The target is the antitoxin HigA-1 from Rhodospirillaceae.

Target sequence: MYKLNREPTHPGVILKEFFLEPNNISVLAFAAEAGLSRKHLSQIVNGHAGITPDTAVRIAAVIGNTAQFWMNGQTAYDLWHAEKRLAEGKPVRRNAFAIKRRDEAA

Starting binder: DEEEEDLIELARELAEALEQGNVEKVEEALKKYSGFGSEREKRYIEFFEEMLRWYKETGQLELALIEIERFLARRER

The predicted pose of the binder on its target:
Amino acid sequence: MYKLNREPTHPGVILKEFFLEPNNISVLAFAAEAGLSRKHLSQIVNGHAGITPDTAVRIAAVIGNTAQFWMNGQTAYDLWHAEKRLAEGKPVRRNAFAIKRRDEAA
Amino acid sequence: DEEEEDLIELARELAEALEQGNVEKVEEALKKYSGFGSEREKRYIEFFEEMLRWYKETGQLELALIEIERFLARRER
């Protein structure tokens, strides 16, 4: 049983589909305003590169929202994929060391 | 556009719920409109759902209002 029903949308795809395309903003124009290379922004909007904190601040400034929005999207995407890889690979024992808040037994 | 009436209603419900800090109403609104509308409307509903989940998990749901009001401003007036 999978916990999530679907893969989260890559935040670069979010930028393209819900911010750039609806407002008829080209990748070239947005990159210029955000101080990003066109090549780098193209890789982001196609889902081939992640959004770093520095890039998130730039995108948020031009868009008029928050860097946290973009970092939240990137984190959700990365964690989903990391958990998927874990589930498909060699199992990791949950709470393998029974770590406790107090080491009274020591 | 006239085909976005359900999406606009959803956005208004989300904005009201977010202003009240009412997480349960946010989730109820998303569920109520799930599966309705054109393909464009469905994509926007998925976007709202993902964004709201992001902010809910970080305890910052009020920030989602920025995006909801941006959506409404383009479609109202």
């Amino acid at each position: 049983m999978y916990k999530l029903n679907r893969e989260p949308t890559h935040p670069g795809v979010i930028l393209k589909e819900f911010f750039l395309e609806p407002n008829n903003i080209s990748v070239l124009a947005f990159a210029a305003e955000a101080g990003l290379s066109r090549k780098h922004l193209s890789q982001i909007v196609n889902g081939h590169a992640g959004i770093t904190p520095d890039t998130a601040v730039r995108i948020a400034a031009v868009i008029g929202n928050t860097a946290q929005f973009w970092m939240n999207g990137q984190t959700a995407y990365d964690l989903w994929h990391a958990e998927k890889r874990l589930a498909e690979g060699k199992p990791v024992r949950r709470n393998a060391f029974a770590i406790k808040r107090r080491d009274e037994a020591a | 556009d006239e085909e976005e009436e359900d999406l606009i209603e959803l956005a208004r419900e989300l904005a009201e719920a977010l202003e009240q800090g009412n997480v349960e109403k946010v989730e109820e609104a998303l569920k109520k409109y799930s599966g309705f509308g054109s393909e464009r409307e469905k994509r926007y509903i998925e976007f709202f759902e993902e964004m709201l989940r992001w902010y809910k998990e970080t305890g910052q749901l009020e920030l989602a209002l920025i995006e909801i009001e941006r959506f409404l401003a383009r479609r109202e007036r």

Every structure and outcome here came from prediction, and none from a binding measurement.

## R70E and R74N

The R70E/R74N variant was built from the starting design and was predicted to be the weaker binder. Both positions lie on binder helix 4. R70 had packed against target F19 and I63 and hydrogen-bonded to the backbone of I63 and G64, while R74 rested on target P22. Glutamate cannot donate to backbone carbonyls as arginine does, which may have mattered, but the variant could not be placed reliably and neither mutation was isolated.

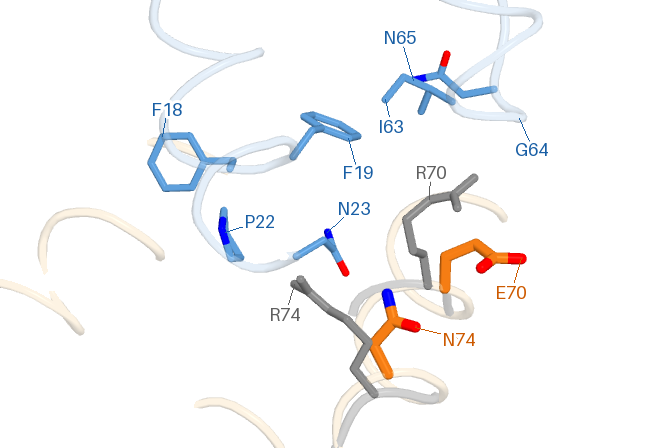
R70E and R74N laid onto the earlier pose near target F19, P22, I63 and G64, with old side chains gray, new ones orange and target residues blue. Here and below, any dashes link polar atoms that lie close in one sampled model; a bond that most other predictions lack is treated as absent in the text.

## E50D

For complex formation, E50D brought a predicted gain and became the running best. On binder helix 3, aspartate kept the glutamate's salt bridge to target R6 and its hydrogen bonds to the side chain and backbone of T9. Binder E27 and E46 gained contacts with target M1 and R6, and binder R53 no longer crowded the like-charged R6, although binder F47 left target F69. The shorter acid probably seated this target loop better.

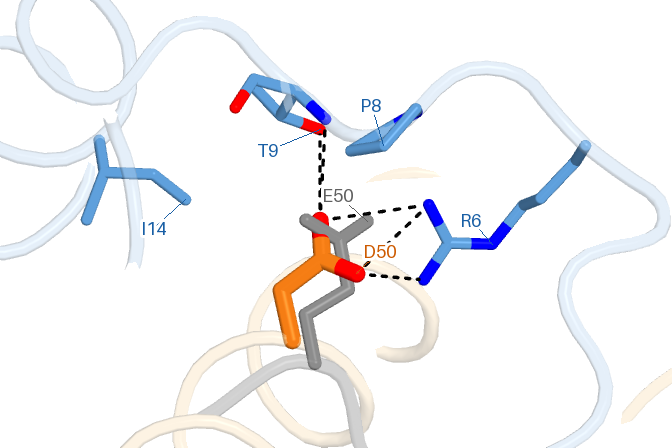
E50D beside target R6, P8, T9 and I14.

## F48L

The modelled outcome of F48L was a loss of target engagement. F48, on binder helix 3, had packed against target F18, and with leucine there no dependable pose emerged. Leucine is still hydrophobic, so the size or flat face of the ring was probably what counted.

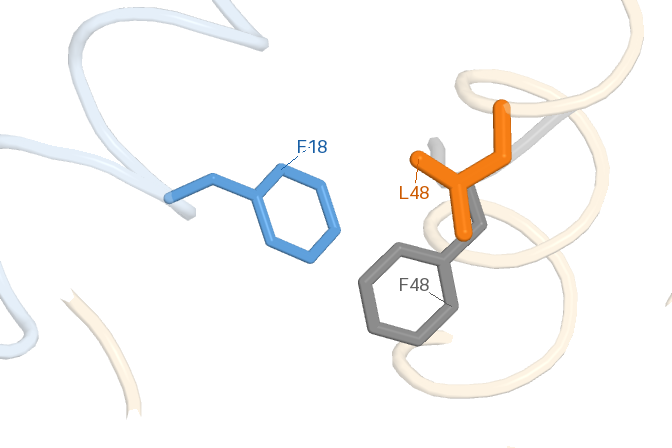
F48L beside target F18.

## Y44E and E67Y

The predicted affinity of Y44E/E67Y sank far below the running best. Binder Y44 on helix 3 had touched target F18, and binder E67 on helix 4 had touched F19. Either a charge beside F18 or extra bulk beside F19 could have been disruptive, but the model found no trustworthy arrangement from which to tell.

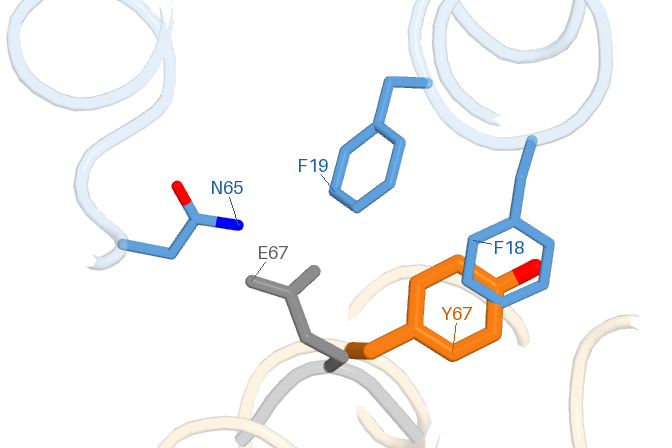
E67Y laid onto the earlier pose near target F18, F19 and N65.

## Y44P

Built from the running best, Y44P was predicted to bind about equally well and was not kept. Proline gave up the tyrosine's packing on target F18, and binder R43 lost its salt bridge to target E17. Binder F47 and D50 picked up packing on target V13 and T9, perhaps in compensation. The ring at 44 thus looked dispensable at this stage, which casts some suspicion on E67Y in the previous variant.

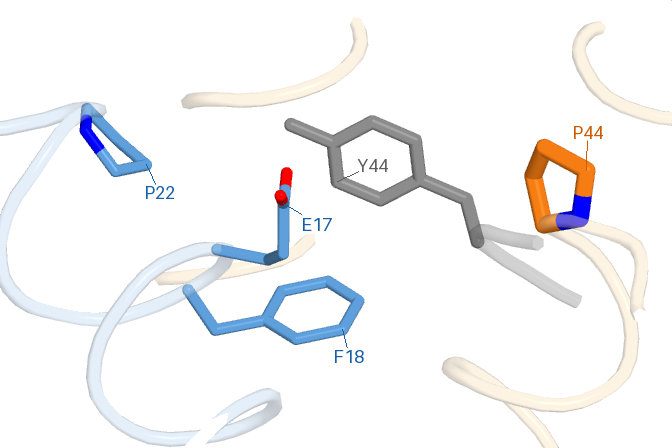
Y44P near target E17, F18 and P22.

## M51Y and T58R

Together, M51Y and T58R caused a large loss in predicted complex formation. On binder helix 3, M51 had packed on target F69 and T58 on target Q68. Both replacements are bulkier, and tyrosine lacks methionine's flexibility, so crowding is plausible. Without a reliable pose, neither could be singled out.

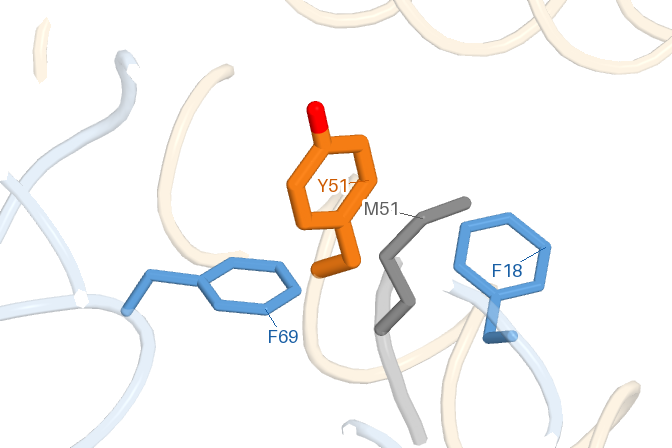
M51Y beside target F18 and F69.

## T58D

The outcome of T58D was a large improvement in predicted engagement, making it the running best. Aspartate kept the threonine's packing on target Q68 and added a hydrogen bond to T66, in the loop just before. A short carboxylate is a good acceptor for a threonine hydroxyl and may have anchored this end of helix 3. Farther along, binder Y44 gained a hydrogen bond to the backbone of target E17, and binder F47 reached target V13.

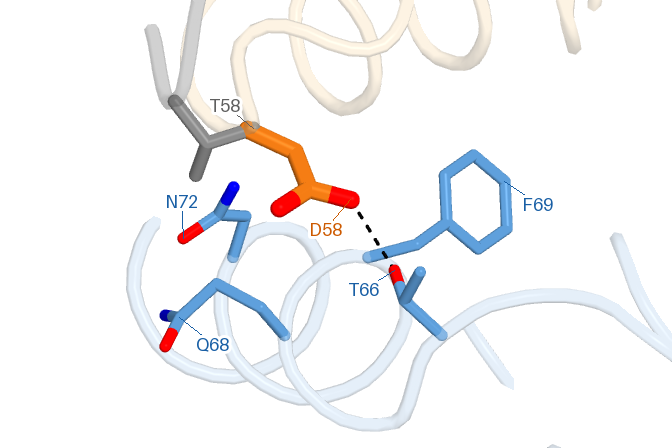
T58D among target T66, Q68, F69 and N72.

## F47R and E57W

With F47R and E57W, both on helix 3, predicted affinity fell below the running best. Binder F47 had lain against target T9, V13, I14 and E17. Arginine kept those contacts, reached F18 and formed a salt bridge with E17. Binder E57 had only grazed target N72, whereas tryptophan packed on Y2, N72 and A76. The added contacts do not explain the loss. One possibility is the cost of burying a charge against V13 and I14.

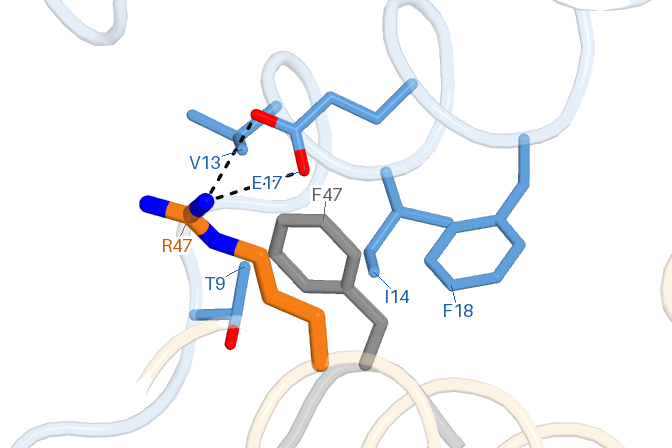
F47R against target T9, V13, I14, E17 and F18.

## R74F

The R74F variant came out as a weaker predicted binder than the running best. Binder R74 had packed on target P22, but phenylalanine merely brushed N23. The pose shifted, costing binder Y44 its bond to the target E17 backbone and binder F47 its packing on T9 and V13. This loop seemed to suit a long, flexible, polar side chain better than a rigid ring.

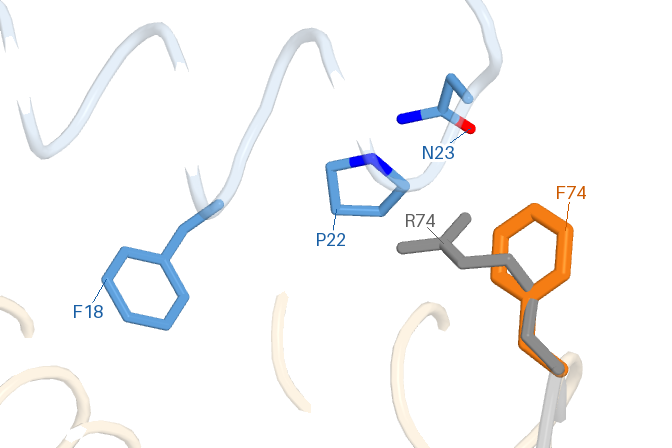
R74F near target F18, P22 and N23.

## R43N and D50E

Combining R43N with the reversion D50E gave a large predicted loss in complex formation. At binder position 43, on helix 3, asparagine could not replace the salt bridge to target E17. Glutamate at 50 still hydrogen-bonded to target T9 but no longer paired with R6, and binder Y44, E46 and F47 each lost a contact. This agreed with the earlier preference for aspartate at 50, though R43N may have shared the cost.

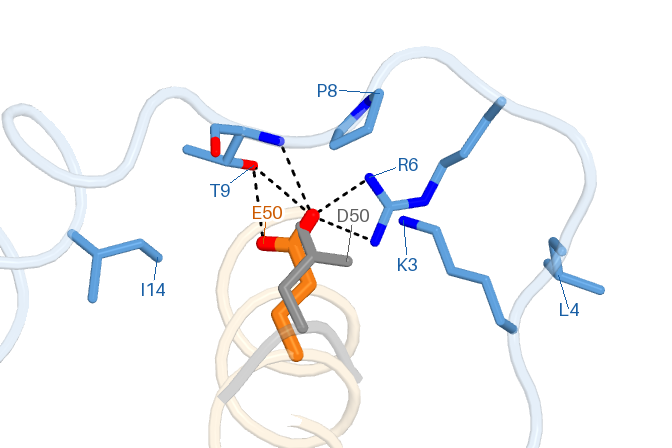
D50E beside target R6, P8, T9 and I14.

## E46D and E57A

E46D with E57A improved predicted engagement and became the running best. On binder helix 3, D46 kept the glutamate's packing, salt bridge and backbone hydrogen bond with target R6, and A57 only skimmed target N72, as E57 had. The new contacts arose elsewhere: binder K31 packed on target Y2, E49 packed on L4, and R53 bonded to the Y2 backbone. Trimming these side chains may have let the target's N-terminal segment settle closer, but the credit belongs to the pair.

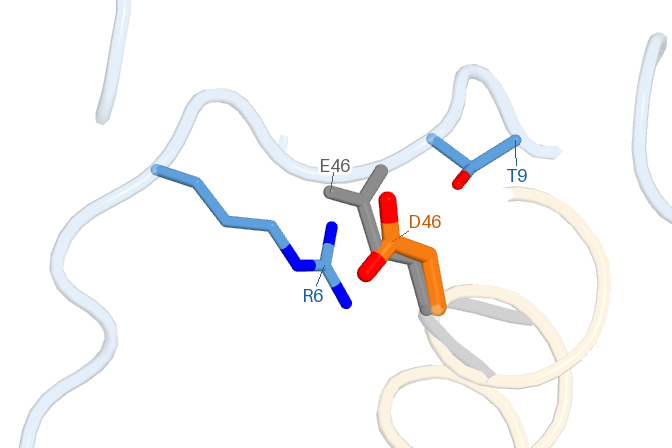
E46D beside target R6 and T9.

## K31E and Y44T

The computed affinity of K31E/Y44T dropped below the running best. K31, on binder helix 2, had packed on target Y2, while binder Y44 had touched target F18 and bonded to the E17 backbone. Neither replacement held a steady contact, and binder E49 lost its hydrogen bond to Y2. The earlier tolerance of proline at 44 points toward K31E, but Y44 had since gained its hydrogen bond, so either could have contributed.

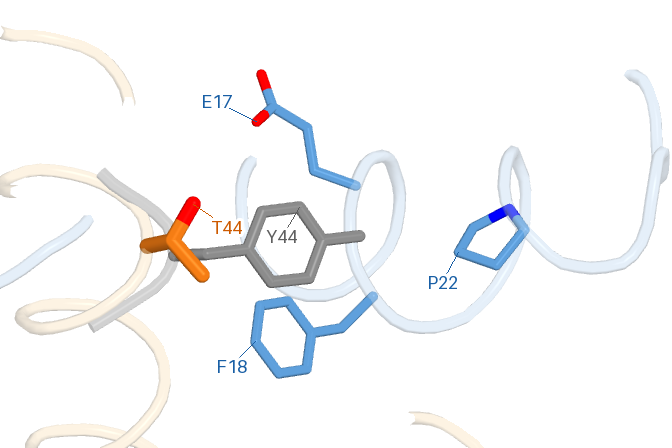
Y44T near target E17, F18 and P22.

## E49T

Made from the running best, E49T was expected to bind more weakly. From helix 3, binder E49 had hydrogen-bonded to target Y2, packed on Y2 and L4, and formed a salt bridge with R6. Threonine, short and uncharged, kept only a glancing contact with R6. Binder E27 also let go of Y2, suggesting that the two glutamates held this segment cooperatively.

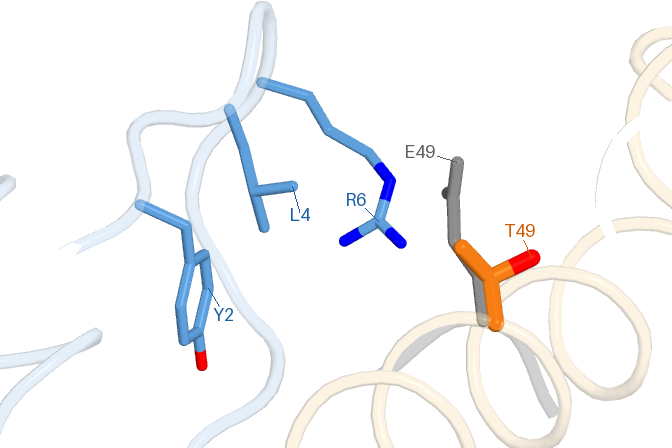
E49T near target Y2, L4 and R6.

## F47I

For predicted complex formation, F47I meant a loss. Binder F47 had spanned target T9, V13, I14, E17 and F18, whereas isoleucine reached only I14 and F18. Binder E27 and E49 each lost a contact with the N-terminal segment too. Taken with the arginine variant, this suggested that the site wants both breadth and nonpolar character.

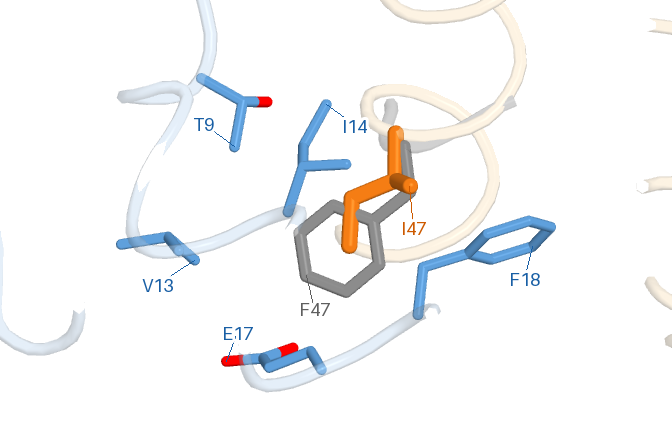
F47I against target T9, V13, I14, E17 and F18.

## D58Y

The modelled result of D58Y was a large loss of engagement. Tyrosine packed on target Q68 and N72 but gave up the aspartate's hydrogen bond to T66, which bonded to binder Q60 instead. Binder E27 and K31 also came off target Y2. The ring may have nudged the whole interface, consistent with the poor showing of the variant carrying another large residue here, arginine.

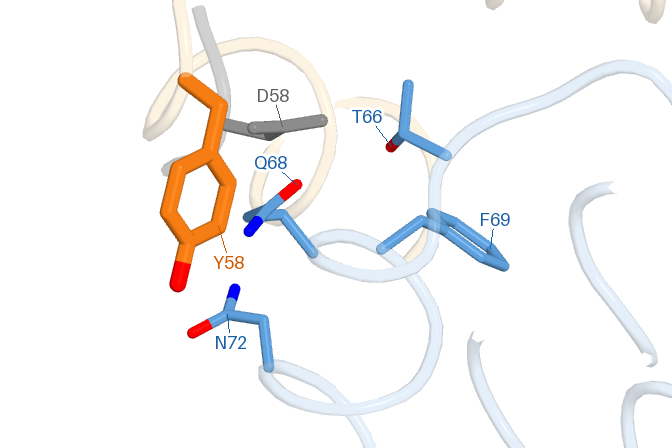
D58Y among target T66, Q68, F69 and N72.

## E49V and R74K

Predicted affinity for E49V/R74K ended up below the running best. Valine at binder position 49 made only marginal contact with target Y2, L4 and R6, losing the hydrogen bond and salt bridge. Lysine at 74 kept the arginine's hydrogen bond to target N23 but not its packing on P22. Binder V26, L30 and D46 found new contacts with L4 or Y2, while E27 lost M1 and Y2. The resemblance to E49T implicates position 49 without clearing R74K.

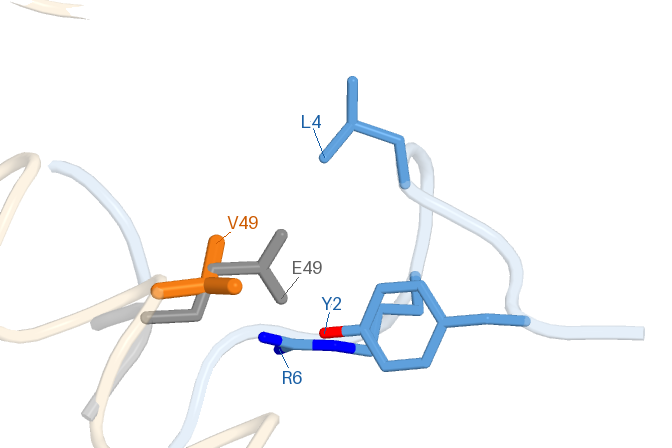
E49V near target Y2, L4 and R6.

## E27L

The E27L variant was predicted to be a much weaker binder than the running best. E27, on binder helix 2, had packed on target M1 and Y2 and hydrogen-bonded to the Y2 backbone. Leucine cannot make that bond with its side chain, and it kept no stable contact. Binder K31 and E49 lost Y2 as well, so the carboxylate probably pinned a flexible segment in place for its neighbours.

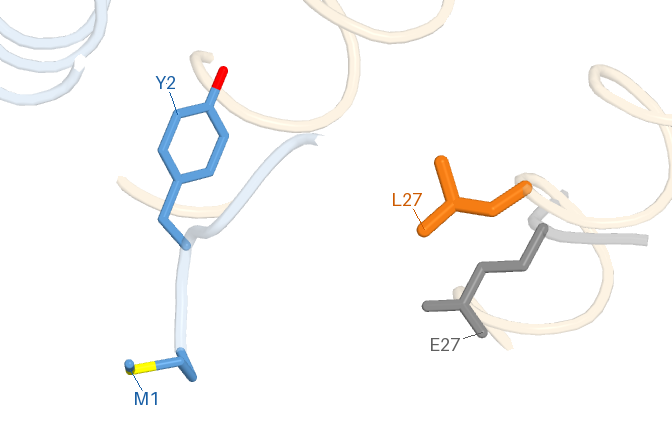
E27L near target M1 and Y2.

## K56L and E67D

K56L with E67D produced a predicted gain in complex formation and was kept. On binder helix 3, L56 packed on target M1 as the lysine had, now without a charge. On helix 4, D67 kept target F19 but released F18. Binder M51 gained target I14 and F19, and D50 packed on T9, although F47 left F18 and D58 lost its bond to T66. Snugger hydrophobic packing may explain the gain, but neither mutation was tested alone.

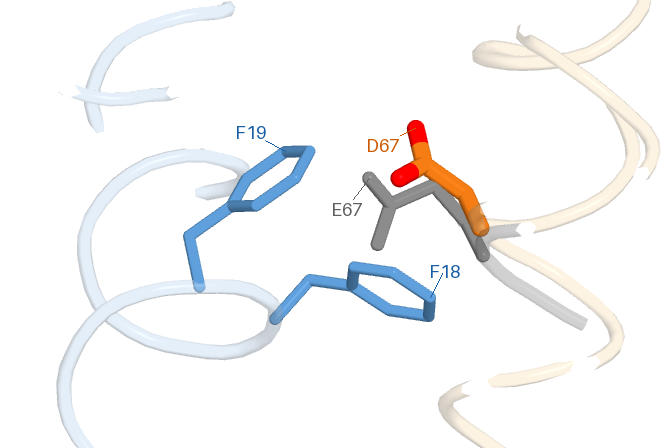
E67D beside target F18 and F19.

## What this target wants

The last variant was the best overall, with a confidently modelled interface and far better predicted binding than the start. It carried E46D, E50D, K56L, E57A, T58D and E67D.

Final binder: DEEEEDLIELARELAEALEQGNVEKVEEALKKYSGFGSEREKRYIDFFEDMLRWYLADGQLELALIDIERFLARRER

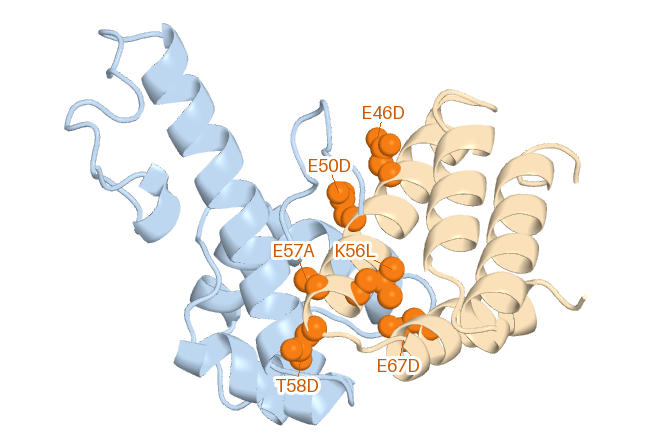
The final complex, with the target pale blue, the binder pale orange and the side chains that differ from the start as orange spheres.

The predictions favor a hydrophobic centre on binder helix 3, with F47, F48, M51 and W54 covering target V13, I14, F18, F19 and F69. Phenylalanine beat the smaller aliphatic residue tried at each of 47 and 48, while W54 was never varied.

Along the target's N-terminal segment, they favor acids of the right length. Binder D46, E49 and D50 surrounded target R6, with D50 also bonding to T9, and the longer glutamates at 27 and 49 held Y2. At the edges, they favor a short acid at binder 58 near target T66 and Q68, though its hydrogen bond did not persist, and arginine at 74 against P22. Support for binder K31, R43, R70, M51, D46, L56, A57 and D67 came only from paired mutations and their contacts.

The changes to avoid, by these predictions, are removing the carboxylates at binder 27 or 49, shrinking the central aromatics, and putting a ring at 58 or 74. Charge at 47 and bulk at 51 or 67 are also suspect, though each was tried only alongside another mutation.